The target is a YodL-like protein from Bacillaceae.

Target sequence: MLKSKRLSWSALRKKDYEIALFQTEHPRDRKGYRMVYRGIINAESHFDVVTKVFKMFNIKDLIPKNYQGRTVMSGDIIMIVDHYEKKRYYRLQSGGWTEVNRLHVC

Starting nanobody, numbered sequentially along the chain: EVQLQESGGGLVQAGGSLRLSCAASGSIASFYRMGWYRQAPGKQREVVAVIYSDGTINYVDSVKGRFTISRDNAKNTVYLQMNSLKPEDTAVYYCNVRRGILSDDTEWGKGTLVTVSS

Predicted structure:
Amino acid sequence: MLKSKRLSWSALRKKDYEIALFQTEHPRDRKGYRMVYRGIINAESHFDVVTKVFKMFNIKDLIPKNYQGRTVMSGDIIMIVDHYEKKRYYRLQSGGWTEVNRLHVC
Amino acid sequence: EVQLQESGGGLVQAGGSLRLSCAASGSIASFYRMGWYRQAPGKQREVVAVIYSDGTINYVDSVKGRFTISRDNAKNTVYLQMNSLKPEDTAVYYCNVRRGILSDDTEWGKGTLVTVSS
Repeated sequence: MLKSKRLSWSALRKKDYEIALFQTEHPRDRKGYRMVYRGIINAESHFDVVTKVFKMFNIKDLIPKNYQGRTVMSGDIIMIVDHYEKKRYYRLQSGGWTEVNRLHVC
Repeated sequence: EVQLQESGGGLVQAGGSLRLSCAASGSIASFYRMGWYRQAPGKQREVVAVIYSDGTINYVDSVKGRFTISRDNAKNTVYLQMNSLKPEDTAVYYCNVRRGILSDDTEWGKGTLVTVSS
């Protein structure tokens, strides 16, 4: 049995999540989502993922250089790919992020 | 419908290299996303590297600069070149394919064991 290297508690809780960010052409549209970003986010939870993505796209110095979408705002959807290719979807609303199903992105 | 079989795992000393292959029983040319995952003892399966149909590639930070994912559609095979291996890379490595962006239609290989000794 391989002996694991001892790590800090924070490092042991974090996982790498594959994510995709979806936006409509206009912020008020209810359909016509397009994928505008794909990446891997190291985070402690789905809540931490969506928080980090919000900061990434709303803090000027953190926005990826070749990003073509808008800042993250109400109506935007994040898909998080968890272990075993389990996918969950979160839409930003006035009260925060709410889980939605994949049909909202279609 | 598509079956995946990993190969190339084994025992290697730290600093060494291994090349993993994932052979598919059918065409992979139309798949949106292909990737490698790993599962260390007592841990959940986690993403390592992904390659998309447009050629875009993402790696987890812990393997950047050491691992390279690639694919050969003519051979229906996905590769993971692993260099500068560390004991922390010890895991069962699984390949996975996903047909569409949002698809629940995914396929998993059976895994290949990589053991990195110090």

Every structure and every effect on binding described here is a computational prediction, not a measurement.

The first design makes the swap N96D in the binder's CDR3, where asparagine rests against the target's E85. Binding-wise, the variant is predicted to be severely impaired, and the starting sequence remains the parent. No reliable bound arrangement emerges. Aspartate has nearly the shape of asparagine but carries a negative charge, so repulsion from E85 is the likely cause.

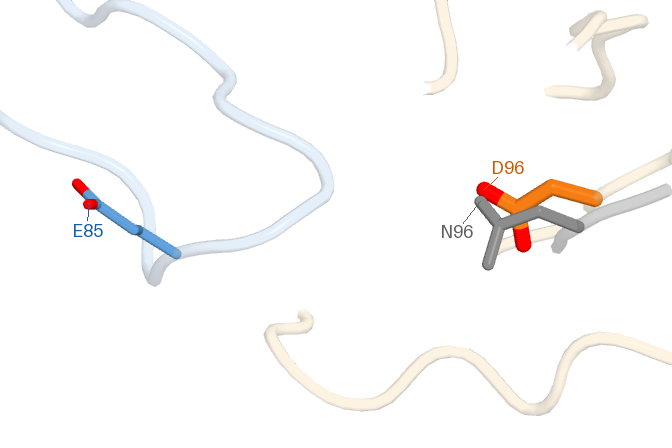
N96D beside the target's E85, with the old side chain in gray, the new one in orange and target residues in blue. Here and below, any dashes link polar atoms that lie close in one sampled model; the text follows the consensus of the predictions, so the two can differ.

The next design, R98K/S103A, also alters CDR3. The binder's R98 forms salt bridges with the target's E18 and E85 while lying near the like-charged K87, and S103 makes a backbone hydrogen bond to K87. Looking at this pair, the computed binding verdict is strongly unfavorable. The complex cannot be modelled with confidence. Lysine keeps the charge but may bridge two carboxylates less well than arginine's broad guanidinium group, although its effect cannot be separated from that of S103A.

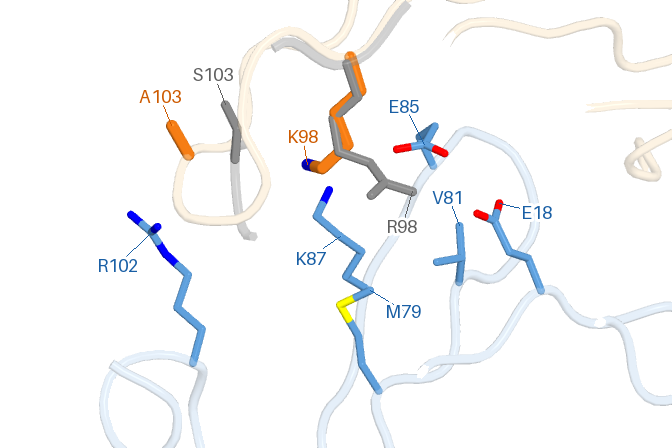
R98K/S103A laid onto the parent's pose, with the target's E18, M79, V81, E85, K87 and R102.

V50I enlarges a CDR2 side chain that only grazes the target's E18. Probably, by the prediction, it leaves the binder holding the target about as tightly, and the parent sequence is kept. Isoleucine now lies against both E18 and I40 of the target. There is evidently room for the extra carbon, but added contact need not bring a benefit.

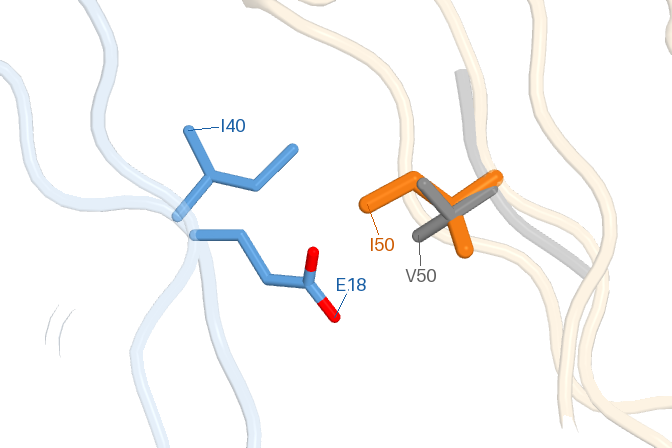
V50I with the target's E18 and I40.

Y59F removes the hydroxyl from a CDR2 residue in marginal contact with the target's I40. Note on Y59F: predicted binding stays put, as does the parent sequence. Phenylalanine is just as peripheral, while the binder's V47 picks up a contact with I40. The hydroxyl appears to contribute little.

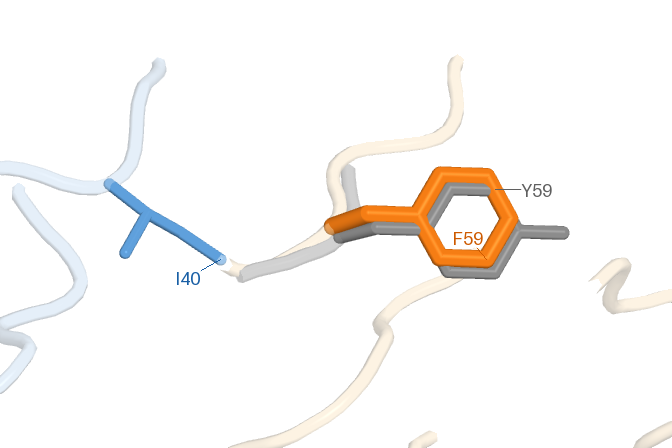
Y59F near the target's I40.

Y52S/L102D changes two binder loops. In CDR2, Y52 hydrogen-bonds to the target's E18 and leans on R38; in CDR3, L102 sits against the target's F22, Y89 and V105. Against the parent sequence, this design is a large predicted regression, with no dependable placement of the binder. Serine is probably too short to replace either of the tyrosine's contacts, but this design alone cannot apportion the loss between the swaps.

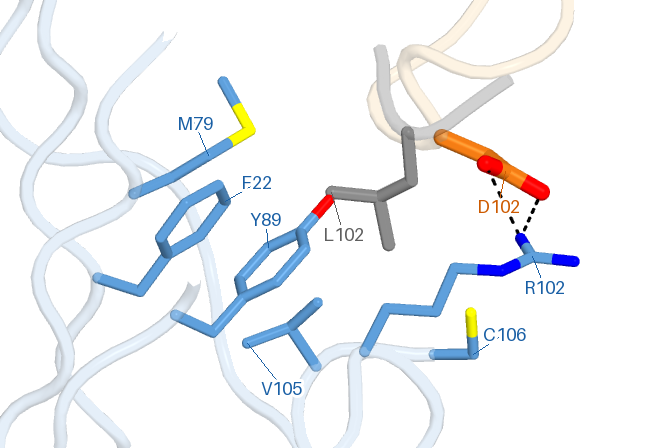
The L102D swap with the target's F22, M79, Y89, R102, V105 and C106.

T106P replaces a CDR3 threonine that lies against the target's E85. Binding-wise, the T106P variant is predicted to be badly impaired, and it is set aside. Its position on the target is uncertain. Proline restricts the backbone and lacks an amide hydrogen, so it may distort the stretch of loop that runs past E85.

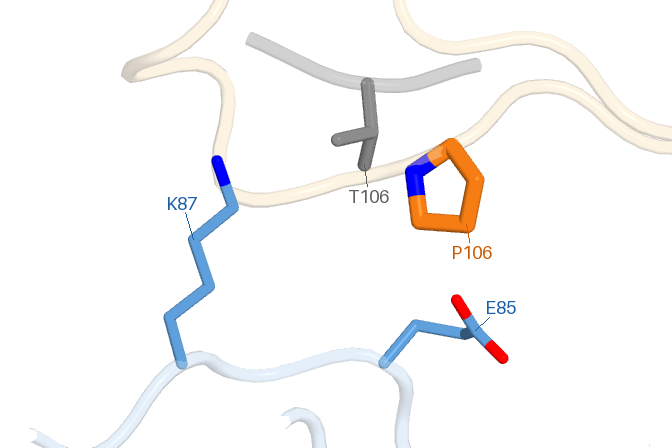
T106P with the target's E85 and K87.

I57T/L102D pairs a swap at the binder's I57, a CDR2 residue without lasting target contact, with another replacement of the leucine that meets the target's F22, Y89 and V105. Looking at I57T/L102D, the predicted binding verdict is favorable, and this design becomes the parent sequence. T57 still makes no consistent contact. The binder's D102 keeps touching Y89 and adds a backbone hydrogen bond to the target's R102, while the binder's R98 settles against K87. An acid plausibly suits these positively charged neighbors, though neither swap is tested alone. Since aspartate is tolerated here, Y52S becomes the likelier culprit in the earlier pair.

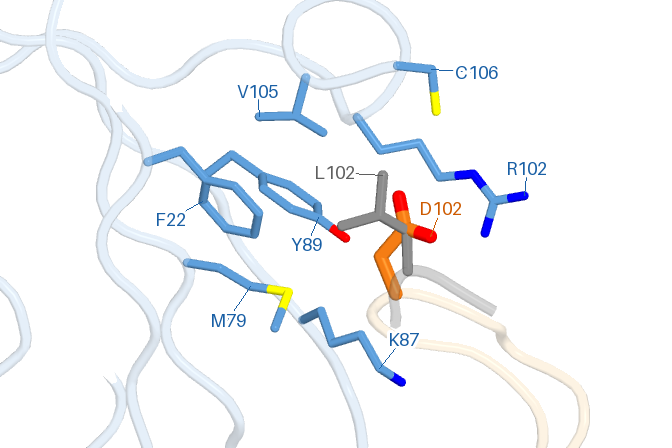
The L102D swap among the target's F22, M79, K87, Y89, R102, V105 and C106.

N58L replaces a polar CDR2 side chain that touches the target's I40. Probably, the swap leaves the binder gripping the target more tightly in the model, and it is carried into the parent sequence. Leucine spreads across R38, G39 and I40 of a target strand. The binder's R33 and V50 also make packing contacts with E18, and R98 with E85. Because G39 has no side chain, it likely leaves a shallow surface that leucine can cover, between I40 and the hydrocarbon stem of R38.

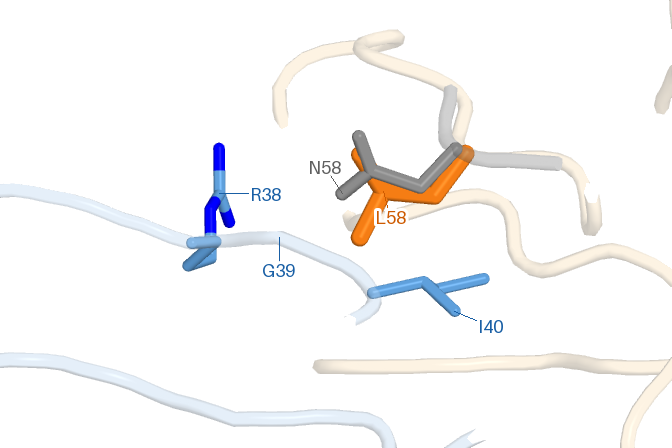
N58L with the target's R38, G39 and I40.

I101W puts a large aromatic side chain in CDR3, where isoleucine contacts only the target's F22. Note on I101W: predicted binding goes up, and the parent sequence takes on the swap. Tryptophan reaches the target's F22, M35, M79, Y89, R102 and V105, and the neighboring binder residue D102 now packs against the target's R102 and forms a salt bridge with it. Some packing is lost, between the binder's V50 and E18 and between its N96 and R98 and E85. The broad indole ring seems to more than compensate by filling a mostly hydrophobic pocket.

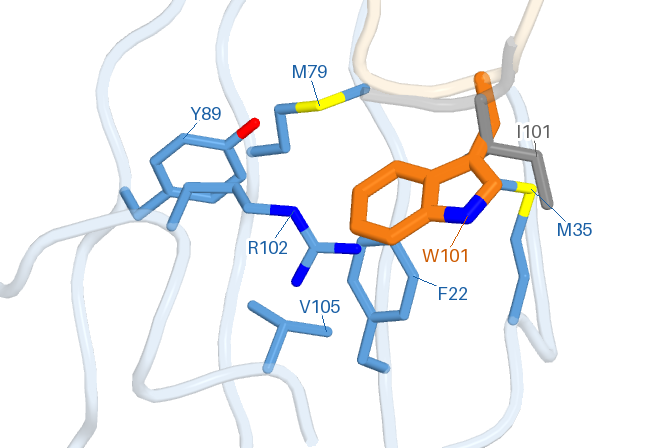
I101W among the target's F22, M35, M79, Y89, R102 and V105.

R33V alters CDR1, where the binder's arginine lies along the target's E18 and forms salt bridges with both E18 and E85. Measured in silico against the parent sequence, it is a steep regression in predicted binding. Valine hardly reaches E18. The binder also loses the hydrogen bond from Y37 to E85, the salt bridge from R98 to E85 and the packing of R98 on K87, gaining only a contact between V47 and I40. R33 thus appears to hold together a polar network that extends beyond its own bonds.

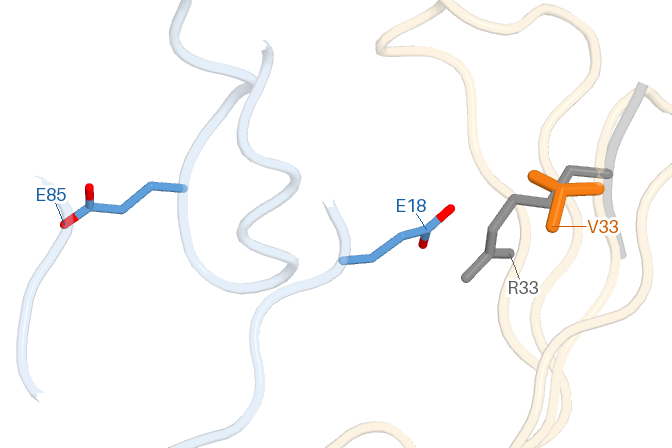
R33V with the target's E18 and E85.

R33T tries a small polar side chain in place of the same arginine and its two salt bridges. Binding-wise, this variant is computed to be heavily impaired, so R33 stays. Threonine only brushes the target's E18, and the same Y37 and R98 interactions disappear. The binder's R45 and W108 find the target's H83, and V47 finds I40, without making up the loss. A hydroxyl apparently cannot substitute for reach and positive charge.

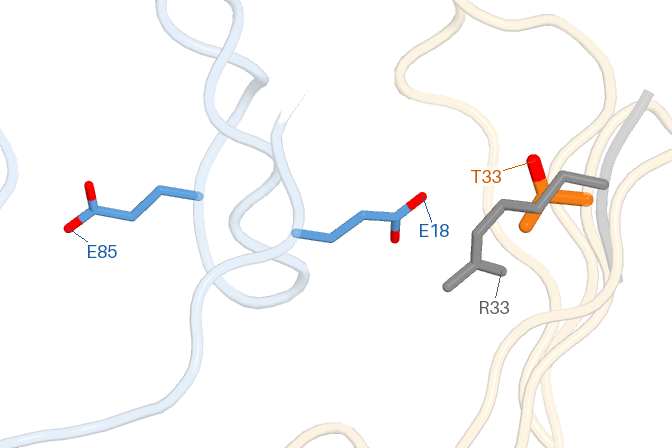
R33T with the target's E18 and E85.

R33G/D54N removes that arginine's side chain altogether and neutralizes the binder's D54, which forms a salt bridge from CDR2 to the target's R38. Looking at the pair, the predicted verdict on binding is deeply unfavorable. No trustworthy complex results. Given the single swaps at position 33, losing the arginine could be explanation enough, so the value of D54 remains unresolved.

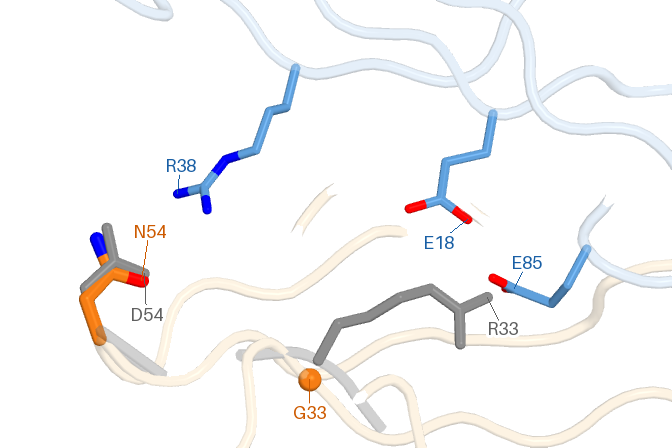
R33G/D54N laid onto the parent's pose, with the target's E18, R38 and E85.

R33Q/L58Y exchanges the binder's bridge to E18 and E85 for a neutral amide, and the leucine covering the target's R38, G39 and I40 for an aromatic ring. Probably, this leaves the binder attached far less tightly, as modelled, and the parent sequence stands. The binder finds no convincing position. Glutamine offers some length but no charge, which fits the other losses at position 33. Whether tyrosine suits position 58 cannot be judged from this pair.

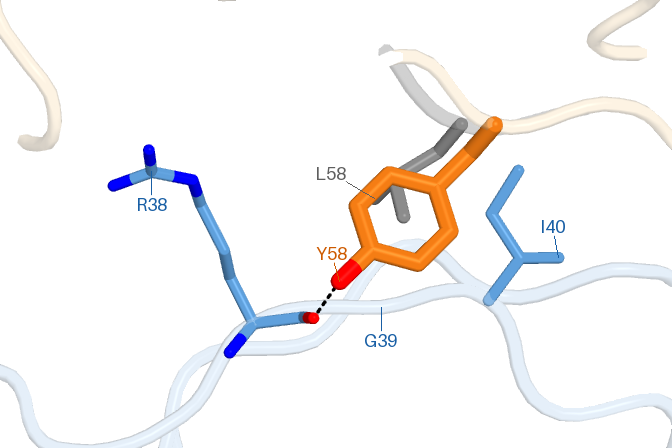
The L58Y swap with the target's R38, G39 and I40.

W101P replaces the CDR3 tryptophan seated among the target's F22, M35, M79, Y89, R102 and V105. Note on W101P: predicted binding goes down, and tryptophan is retained. Proline makes only glancing contact with M35, M79 and V105. The binder's D102 shifts its packing from the target's R102 to Y89, R98 slips off K87, and N96 returns to E85. As with isoleucine, a smaller side chain probably leaves much of the pocket empty, and proline may also reshape the loop.

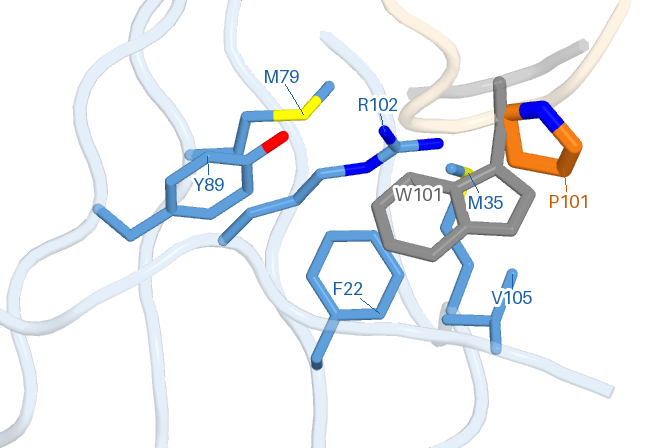
W101P with the target's F22, M35, M79, Y89, R102 and V105.

D102L/D104S removes two acids from the binder's CDR3. D102 packs and pairs with the target's R102, whereas D104 by now only skims K87. Compared with the parent sequence, the design is a major predicted regression. The restored leucine turns to the target's V105 and C106, and S104 has no persistent partner. W101 loses its hold on the target's R102 and V105, although the binder's Y37 and N96 gain packing with E85. Negative charge here may help seat the tryptophan, but the two swaps cannot be disentangled.

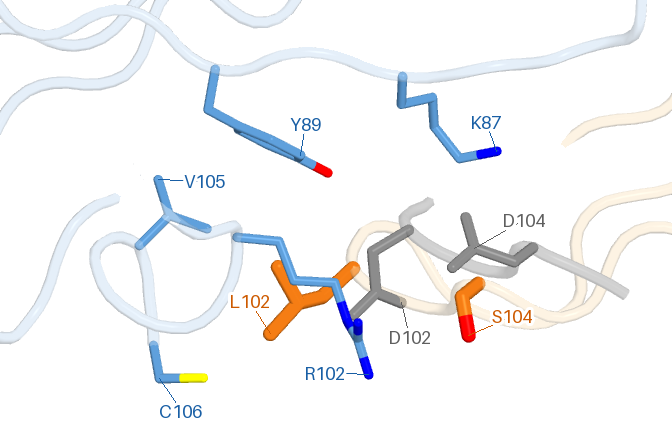
D102L/D104S with the target's K87, Y89, R102, V105 and C106.

L58T/R98K shortens the binder's leucine over the target's R38, G39 and I40, and replaces the arginine that bridges E18 and E85 and rests on K87. Binding-wise, the variant is expected to be greatly impaired, and it is not adopted. No bound geometry is predicted with confidence. Both designs containing R98K fare this way, which casts suspicion on lysine without isolating it; threonine may also cover the strand less well than leucine.

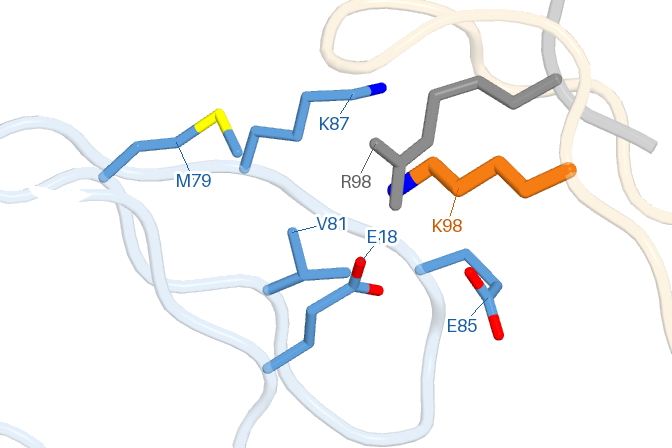
The R98K swap with the target's E18, M79, V81, E85 and K87.

The best design overall carries I57T/N58L/I101W/L102D. It has a confidently modelled interface and is predicted to bind far better than the starting nanobody.

Final sequence: EVQLQESGGGLVQAGGSLRLSCAASGSIASFYRMGWYRQAPGKQREVVAVIYSDGTTLYVDSVKGRFTISRDNAKNTVYLQMNSLKPEDTAVYYCNVRRGWDSDDTEWGKGTLVTVSS

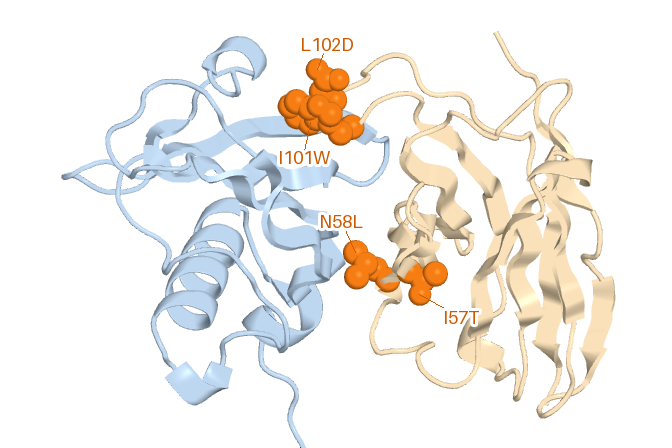
The whole final complex, with the target in pale blue, the binder in pale orange and the side chains that differ from the start as orange spheres.

The predictions favor a binder that meets the target's acidic pair, E18 and E85, with long, positively charged side chains. Arginine at binder position 33 has the firmest support; R98 and the hydrogen-bonding Y52 also look worth keeping, though they are changed only in paired swaps. Around this polar center, the predictions favor a large aromatic residue at binder position 101, filling the pocket lined by the target's F22, M35, M79, Y89 and V105, and leucine at 58, covering the strand from R38 to I40. Aspartate at binder position 102, facing the target's R102, is favored on less direct evidence.

The modest swaps at binder positions 50 and 59 make little predicted difference. What the predictions disfavor is an acid at position 96 beside the target's E85, a short or uncharged residue at 33, proline at 101 or 106, and removing both CDR3 acids at 102 and 104.